The target, large ribosomal RNA subunit accumulation protein YceD from Pseudomonadota, poses a problem of mixed chemistry. Its site combines exposed leucines, acidic and basic side chains, and open stretches of loop backbone, so a binder must cover nonpolar surface without stranding polar groups away from water. The binder here is a helical miniprotein of 82 residues. All structures and binding effects below come from computation, not experiment.

Target sequence: MLQPVEIDPRRFCRESRSWEARSDVSAFPRLAHEFTQGELSCRVAGRSDARGGLSLQLTVRGEVELTCQRCLNGMRHEVDIDRVVHLARNESELERLDALPGSDAILVGETLDLVGLLEDEVLLSLPLAAMHAEGECPV

Starting binder: MKEVKKELEEFFEELKKKIKKYPEFNDELIEVLDEFQKDLMDFLKEKLGGKYLKRRREYIELKQELRKIINEIVKEFKKKKK

In silico complex, binder last:
């Protein structure tokens, strides 16, 4: 089981730090219920721009097994996440960042759990109900 | 937020009623679930305005609850199919 990786999110970004892990899906506490097997390669990279804007680049890649909701057999699912999320200190800043086209932002406090954040991204990427393509269920 | 959560529970109860009419988990039911997800997104947008995108963790939690409900429903369908 992966332990929480708590960071100071603003320092992480200002210092251009990164964090990487490669783990079986069973090691992710919130993902173990979603996948029967698989491995994920994760990276979080902190960034800052010339105007002091802070963001995280989130990358998750791997092949995992979901359960097909039609036939209940395993189905292959590719995780391929590459996202940038901006850091907001308060609701006003979050609102401003939300107004930008194509922007994604999160409200952060003094600490941020990187494992939890990556789990969030994987969970966001999942289909509501997983099914093999039509006719591809094993009989 | 408390009021929105209560209204969401009612939203999910209506979903449960709709899907009980289906004898099996099939493509038609998947379409019902897809429409429900779209309706849920529209509901959140109207109730929270632009702020629901800013509260992605709350959205993630709601999505996880929806997936759990679907899993329970699939288990019930499997028991009936015996």
């Amino acid at each position: 089981m992966l332990q929480p990786v708590e960071i100071d999110p603003r320092r992480f970004c200002r210092e251009s730090r990164s964090w990487e892990a490669r783990s079986d899906v069973s090691a992710f506490p919130r993902l173990a219920h979603e996948f029967t097997q698989g491995e994920l390669s994760c990276r979080v990279a902190g960034r800052s721009d010339a105007r002091g804007g802070l963001s995280l680049q989130l990358t998750v890649r791997g092949e995992v097994e979901l359960t097909c909701q039609r036939c209940l057999n395993g189905m292959r699912h590719e995780v391929d996440i590459d996202r940038v999320v901006h850091l907001a200190r308060n609701e006003s800043e979050l609102e401003r960042l939300d107004a930008l086209p194509g922007s994604d932002a999160i409200l952060v406090g003094e600490t941020l759990d990187l494992v939890g954040l990556l789990e969030d991204e994987v969970l966001l990427s999942l289909p509501l109900a997983a099914m093999h393509a039509e006719g591809e269920c094993p009989v | 937020m408390k009021e929105v959560k209560k209204e969401l529970e009612e939203f999910f109860e209506e979903l449960k009623k709709k899907i009980k009419k289906y004898p099996e988990f099939n493509d038609e039911l998947i379409e019902v679930l897809d429409e429900f997800q779209k309706d849920l997104m529209d509901f959140l947008k109207e109730k929270l305005g632009g702020k629901y995108l800013k509260r992605r963790r709350e959205y993630i939690e709601l999505k996880q609850e929806l997936r759990k409900i679907i899993n329970e429903i699939v288990k019930e369908f499997k028991k009936k199919k015996k």

Each step makes substitutions in the binder and is compared with the template, the best design up to that point.

Step 1, histidine in place of Lys51 and lysine in place of Arg57, leaves predicted affinity about the same. In the third helix, Lys57 preserves the arginine's salt bridge to target Asp120, though it lies near the like charge of target Arg30. His51, in the preceding loop, only grazes target Glu91. The template is unchanged.

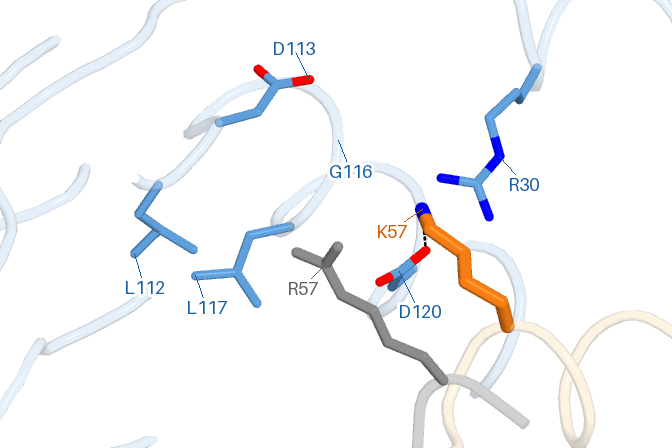
Lysine in place of Arg57 near target Arg30 and Asp120, with the old side chain gray, the new one orange and target residues blue, as in all close-ups. In every panel, a dashed line is a polar contact in that particular model; the text goes by what most predictions agree on, which may be fewer bonds.

In step 2, with lysine in place of Ile60 and tyrosine in place of Asn71, predicted affinity is lower. Ile60 normally rests against target Asp120, Leu123 and Leu124, while Asn71 just reaches target Gln69. The variant cannot be placed reliably, so it is only an inference that the leucine patch disfavors a charge. Both substitutions are dropped.

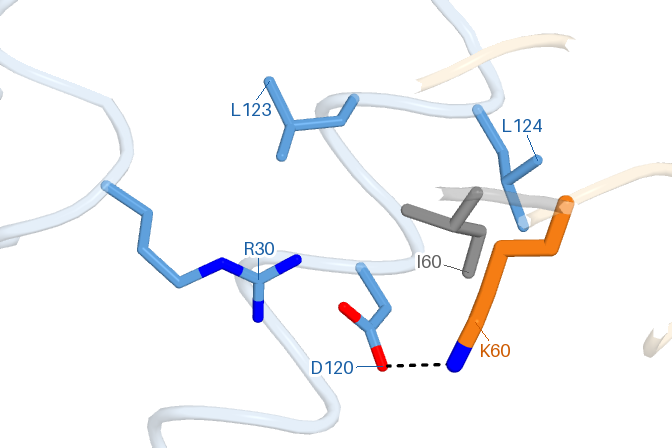
Lysine in place of Ile60, with target Asp120, Leu123 and Leu124.

Step 3, arginine in place of Lys54 and methionine in place of Ile60, is predicted to weaken binding and is not retained. Lys54 had touched target Asp98, and the new binding geometry is uncertain. Methionine is still nonpolar, so if position 60 is responsible, isoleucine's branched shape may matter too.

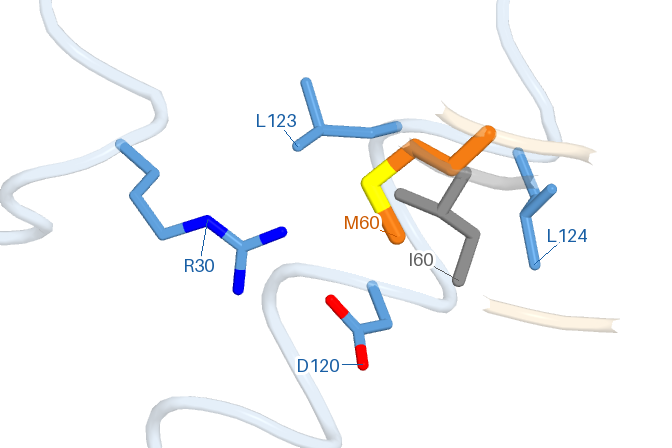
Methionine in place of Ile60, with target Asp120, Leu123 and Leu124.

With leucine in place of Arg57 and phenylalanine in place of Leu66, computed binding goes down in step 4. Leucine cannot form a salt bridge with target Asp120, and phenylalanine adds bulk at the edge of target Leu128. No dependable model of the complex emerges to show which matters, and the template stands.

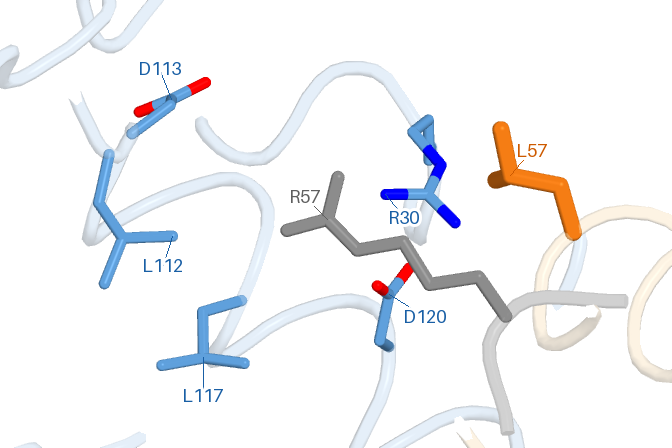
Leucine in place of Arg57, near target Arg30 and Asp120.

Step 5, glutamate in place of Arg55 and isoleucine in place of Lys78, is predicted to be harmless. The charge reversal removes a salt bridge to target Glu91, which therefore seems dispensable. Near the end of the third helix, position 78 trades contact with target Leu72 for target Arg70. Neither substitution is adopted.

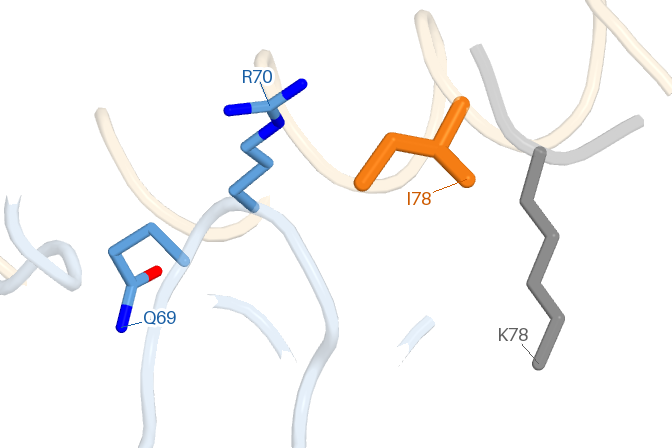
Isoleucine in place of Lys78, with target Gln69 and Arg70.

Arginine in place of Gly50 and methionine in place of Lys54, in step 6, make little difference to computed binding. Loop position 50 has no persistent partner with either residue, and Met54 gives up the contact with target Asp98 at no evident cost. The template stays.

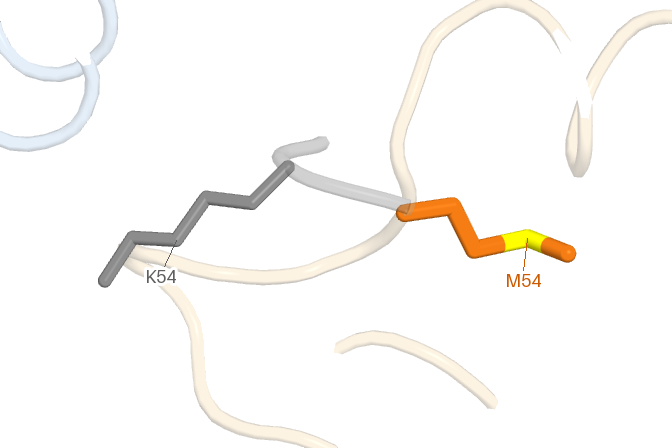
Methionine in place of Lys54, with no target residue close enough to be drawn.

Predicted affinity falls in step 7, with tryptophan in place of Arg57 and tyrosine in place of Arg67. The arginines had formed salt bridges with target Asp120 and Glu34, respectively, and Arg67 also lay along target Leu126 and Leu128, hydrogen bonding to the backbone of target Pro127. Lost charge or added bulk could be responsible, but the variant's position is too uncertain to say. It is discarded.

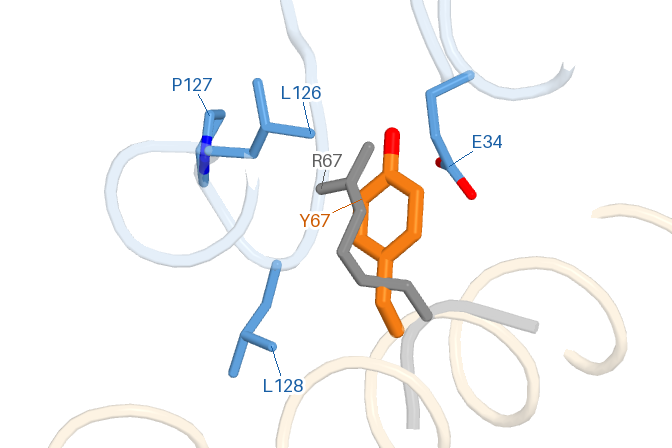
Tyrosine in place of Arg67, with target Glu34, Leu126, Pro127 and Leu128.

Step 8 puts phenylalanine in place of Gln37 and asparagine in place of Leu66, and predicted affinity holds steady. In the second helix, position 37 exchanges target Leu128 for target Ala129 and Met131, apparently an even trade. Asn66 remains as peripheral as the leucine was. The pair is not kept.

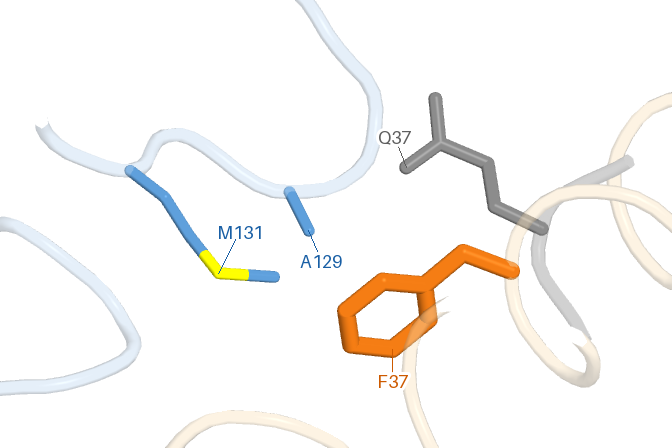
Phenylalanine in place of Gln37, beside target Ala129 and Met131.

In step 9, lysine in place of Gly49 and isoleucine in place of Val74 are predicted to strengthen binding. Their own contacts do not explain this: Lys49 has no stable partner, and Ile74 only skims target Gln69, which valine touched more fully, and target Ala129. A small resettling may help, since binder Leu40 now meets target Leu128, while binder Asn71 and Lys78 engage the side chain or backbone of target Gln69. This design becomes the template.

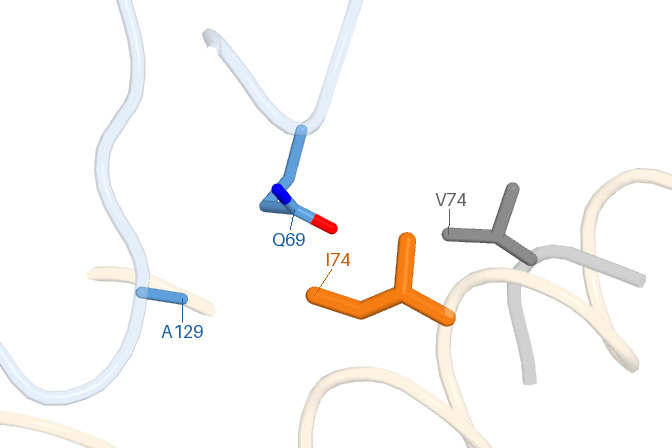
Isoleucine in place of Val74, near target Gln69 and Ala129.

Computed binding goes up in step 10, with arginine in place of Lys45 and threonine in place of Tyr52. Neither old residue had a lasting target contact. Thr52, whose branched side chain suits a strand surface, now lies against target Leu107, and Arg45 reaches from the second helix to brush target Leu124. Binder Leu33 also gains target Met131. Both substitutions are carried forward, their contributions unresolved.

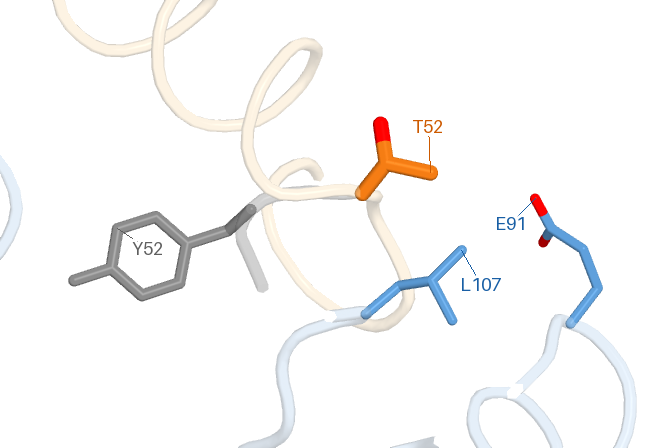
Threonine in place of Tyr52, with target Glu91 and Leu107.

Step 11, alanine in place of Arg67 alone, is predicted to be harmless. Contact with target Leu128 survives, but the links to target Glu34, Leu126 and Pro127 disappear. Perhaps these interactions barely repay the cost of desolvating and ordering an arginine. The template keeps Arg67.

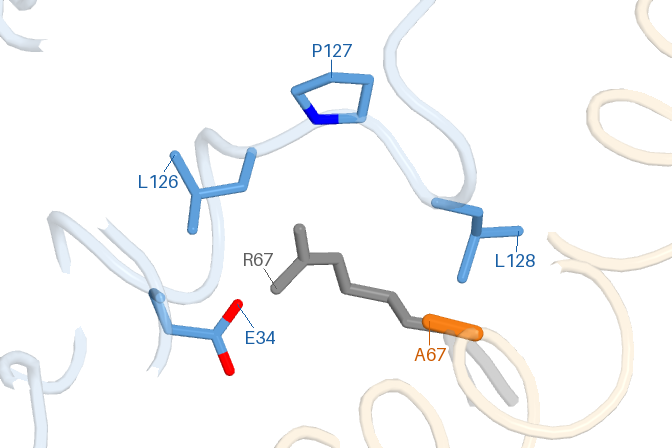
Alanine in place of Arg67, with target Glu34, Leu126, Pro127 and Leu128.

In step 12, phenylalanine in place of Leu15 and lysine in place of Arg57 are predicted to be harmful, and both are set aside. Unlike in step 1, Lys57 misses target Asp120 while remaining near target Arg30, a plausible penalty. Position 15, in the first helix, has no regular target contact before or after, though phenylalanine could disturb the binder's own fold.

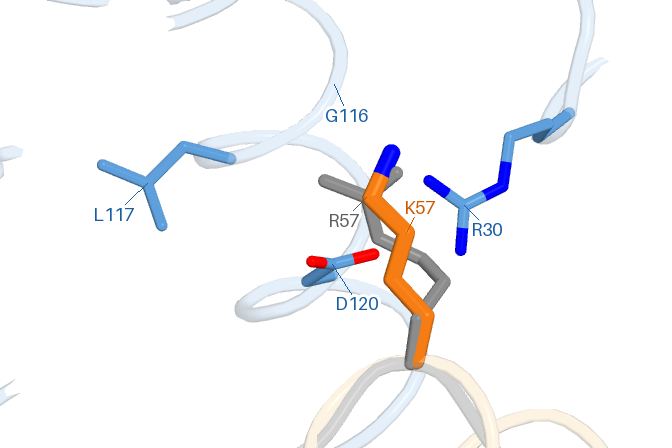
Lysine in place of Arg57, with target Arg30 and Asp120.

For step 13, histidine in place of Lys49 and tyrosine in place of Arg57, predicted affinity is lower. His49 turns a glancing contact with target Asp98 into a hydrogen bond, but Tyr57 leans on target Arg30 and abandons the Asp120 salt bridge. Binder contacts with target Leu124 and Glu134 also lapse. The losses seem to outweigh the gain, and the template is retained.

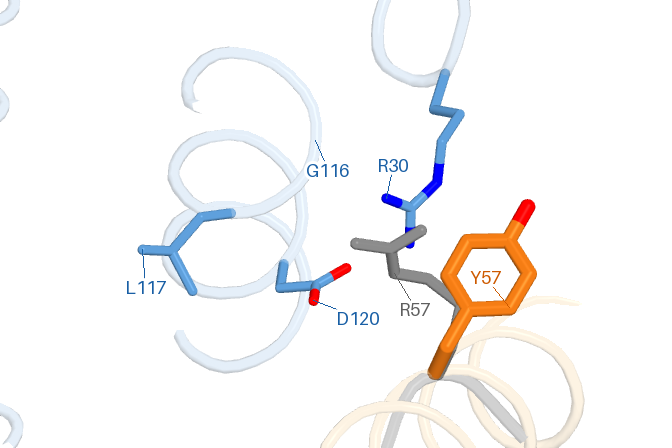
Tyrosine in place of Arg57, with target Arg30 and Asp120.

Step 14, glutamine in place of both Arg57 and Ile60, is predicted to weaken binding. Gln57 finds no consistent partner, and Gln60 keeps target Leu123 and Leu124 but presents them with a polar amide. Both positions lose target Asp120, and binder Gln64 loses its hydrogen bond to target Glu34. Neither substitution is kept.

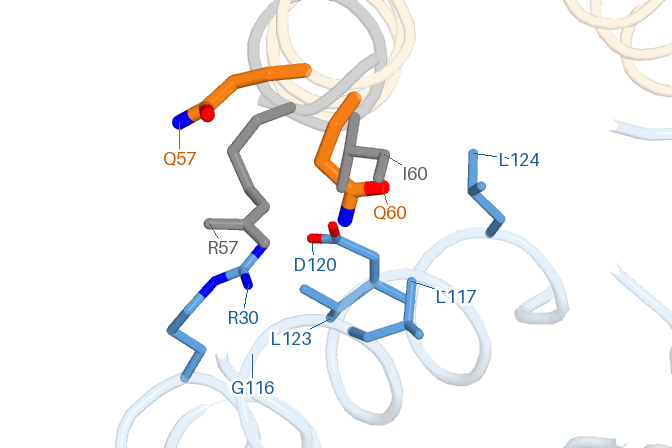
Glutamine in place of Arg57 and Ile60, with target Arg30, Asp120, Leu123 and Leu124.

With only asparagine in place of Ile70, in step 15, predicted affinity falls. Isoleucine in the third helix covers target Leu128 and Ala129, whereas the smaller, polar asparagine hardly reaches them, and contacts with target Met131 and Leu124 fade elsewhere. This loop appears to need nonpolar cover, and Ile70 stays.

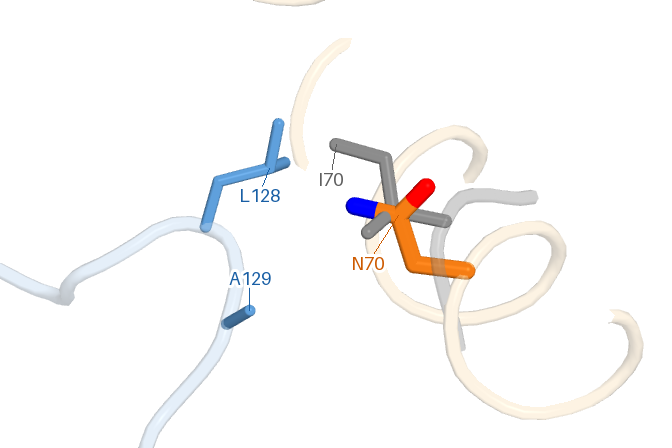
Asparagine in place of Ile70, beside target Leu128 and Ala129.

Step 16 introduces aspartate in place of Gln37 and methionine in place of Gln64, and predicted affinity rises. Asp37 retains the contact and backbone hydrogen bond with target Leu128 but releases target Ala129. Met64 exchanges a hydrogen bond to target Glu34 for side-chain contact with that residue and target Leu123. Meanwhile binder Phe36 meets target Leu128, and binder Met41 and Leu44 meet target Leu124. Fuller burial of the leucines may explain the gain, and the pair enters the template.

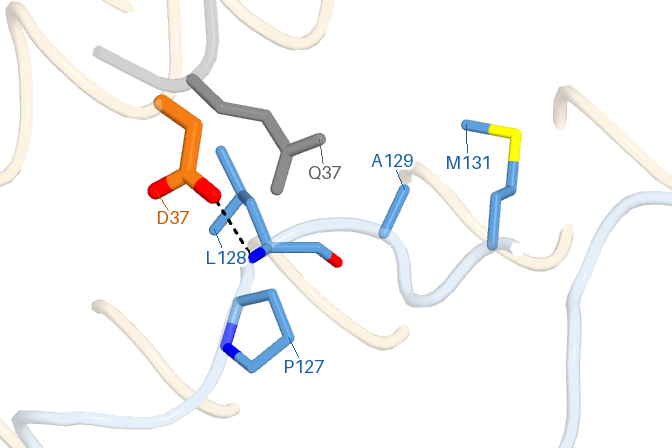
Aspartate in place of Gln37, near target Pro127, Leu128, Ala129 and Met131.

Serine in place of Leu53, the sole substitution of step 17, is predicted to be helpful and is adopted. At the start of the third helix, leucine sat against target Ile106 and Leu112, whereas serine only lightly touches these and target Leu107 and Asp120. The thinner contacts do not explain the gain; a small residue may let the adjacent binder loop settle against the target strand.

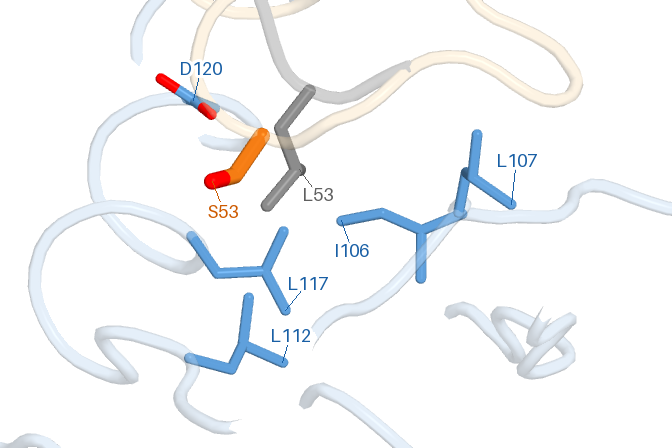
Serine in place of Leu53, with target Ile106, Leu107, Leu112 and Asp120.

In step 18, with arginine in place of Lys51 and valine in place of Arg56, computed binding goes down sharply. Arg56 had formed salt bridges with target Asp104 and Glu121, hydrogen bonded to the backbone of target Ala105 and rested on target Ile106; valine touches only target Asp120. Arg51 keeps the backbone bond to target Leu107 and takes over both salt bridges, but approaches target Arg83. Binder Met41 and Leu44 leave target Leu124, although binder Arg57 regains a salt bridge to target Asp120. Supplying the charge from the loop may pull the second helix out of position. The variant is rejected.

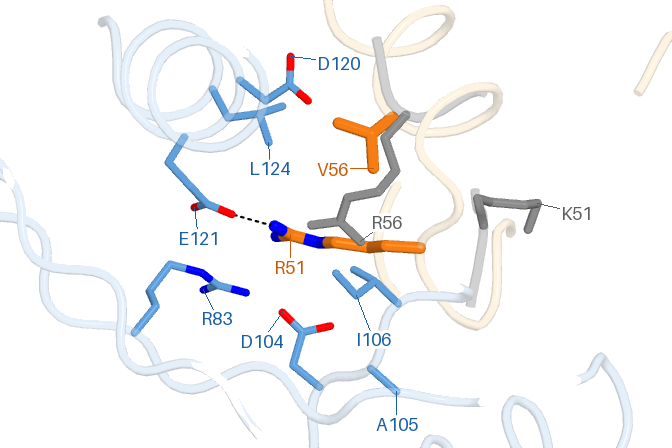
Arginine in place of Lys51 and valine in place of Arg56, with target Arg83, Asp104, Ala105, Ile106, Asp120 and Glu121.

The best design is that of step 17, carrying Asp37, Arg45, Lys49, Thr52, Ser53, Met64 and Ile74. Its predicted affinity is far higher than that of the starting binder, and its interface is modelled with confidence.

Final binder: MKEVKKELEEFFEELKKKIKKYPEFNDELIEVLDEFDKDLMDFLREKLKGKTSKRRREYIELKMELRKIINEIIKEFKKKKK

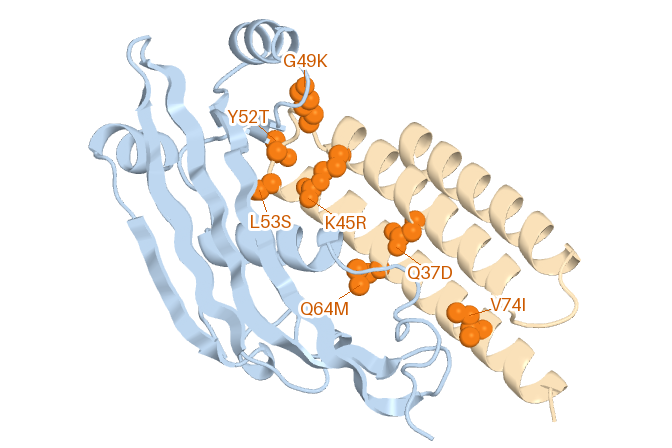
The final complex, with the target pale blue, the binder pale orange and side chains that differ from the start as orange spheres.

The predictions favor nonpolar cover over the target's exposed leucines: binder Ile60 and Met64 at Leu123, Met41 and Leu44 at Leu124, and Phe36, Leu40 and Ile70 at Leu128. They also favor backbone hydrogen bonds from binder Gly50 and Lys51 to target Ala105 and Leu107, flanked by threonine at 52 and a small serine at 53. Binder Arg56 and Arg45 answer the acidic patch of target Asp104 and Glu121, and binder Lys63 bonds to the target backbone at Leu123, Leu124 and Leu126. Arginine is the safest choice at 57, even though its salt bridge is absent from the final model, while Arg67 can give way to alanine with little predicted cost. The predictions disfavor a small polar residue at 70 and, on the less direct evidence of paired substitutions, replacing Ile60, placing an uncharged residue at 57, or shifting the arginine from 56 to 51.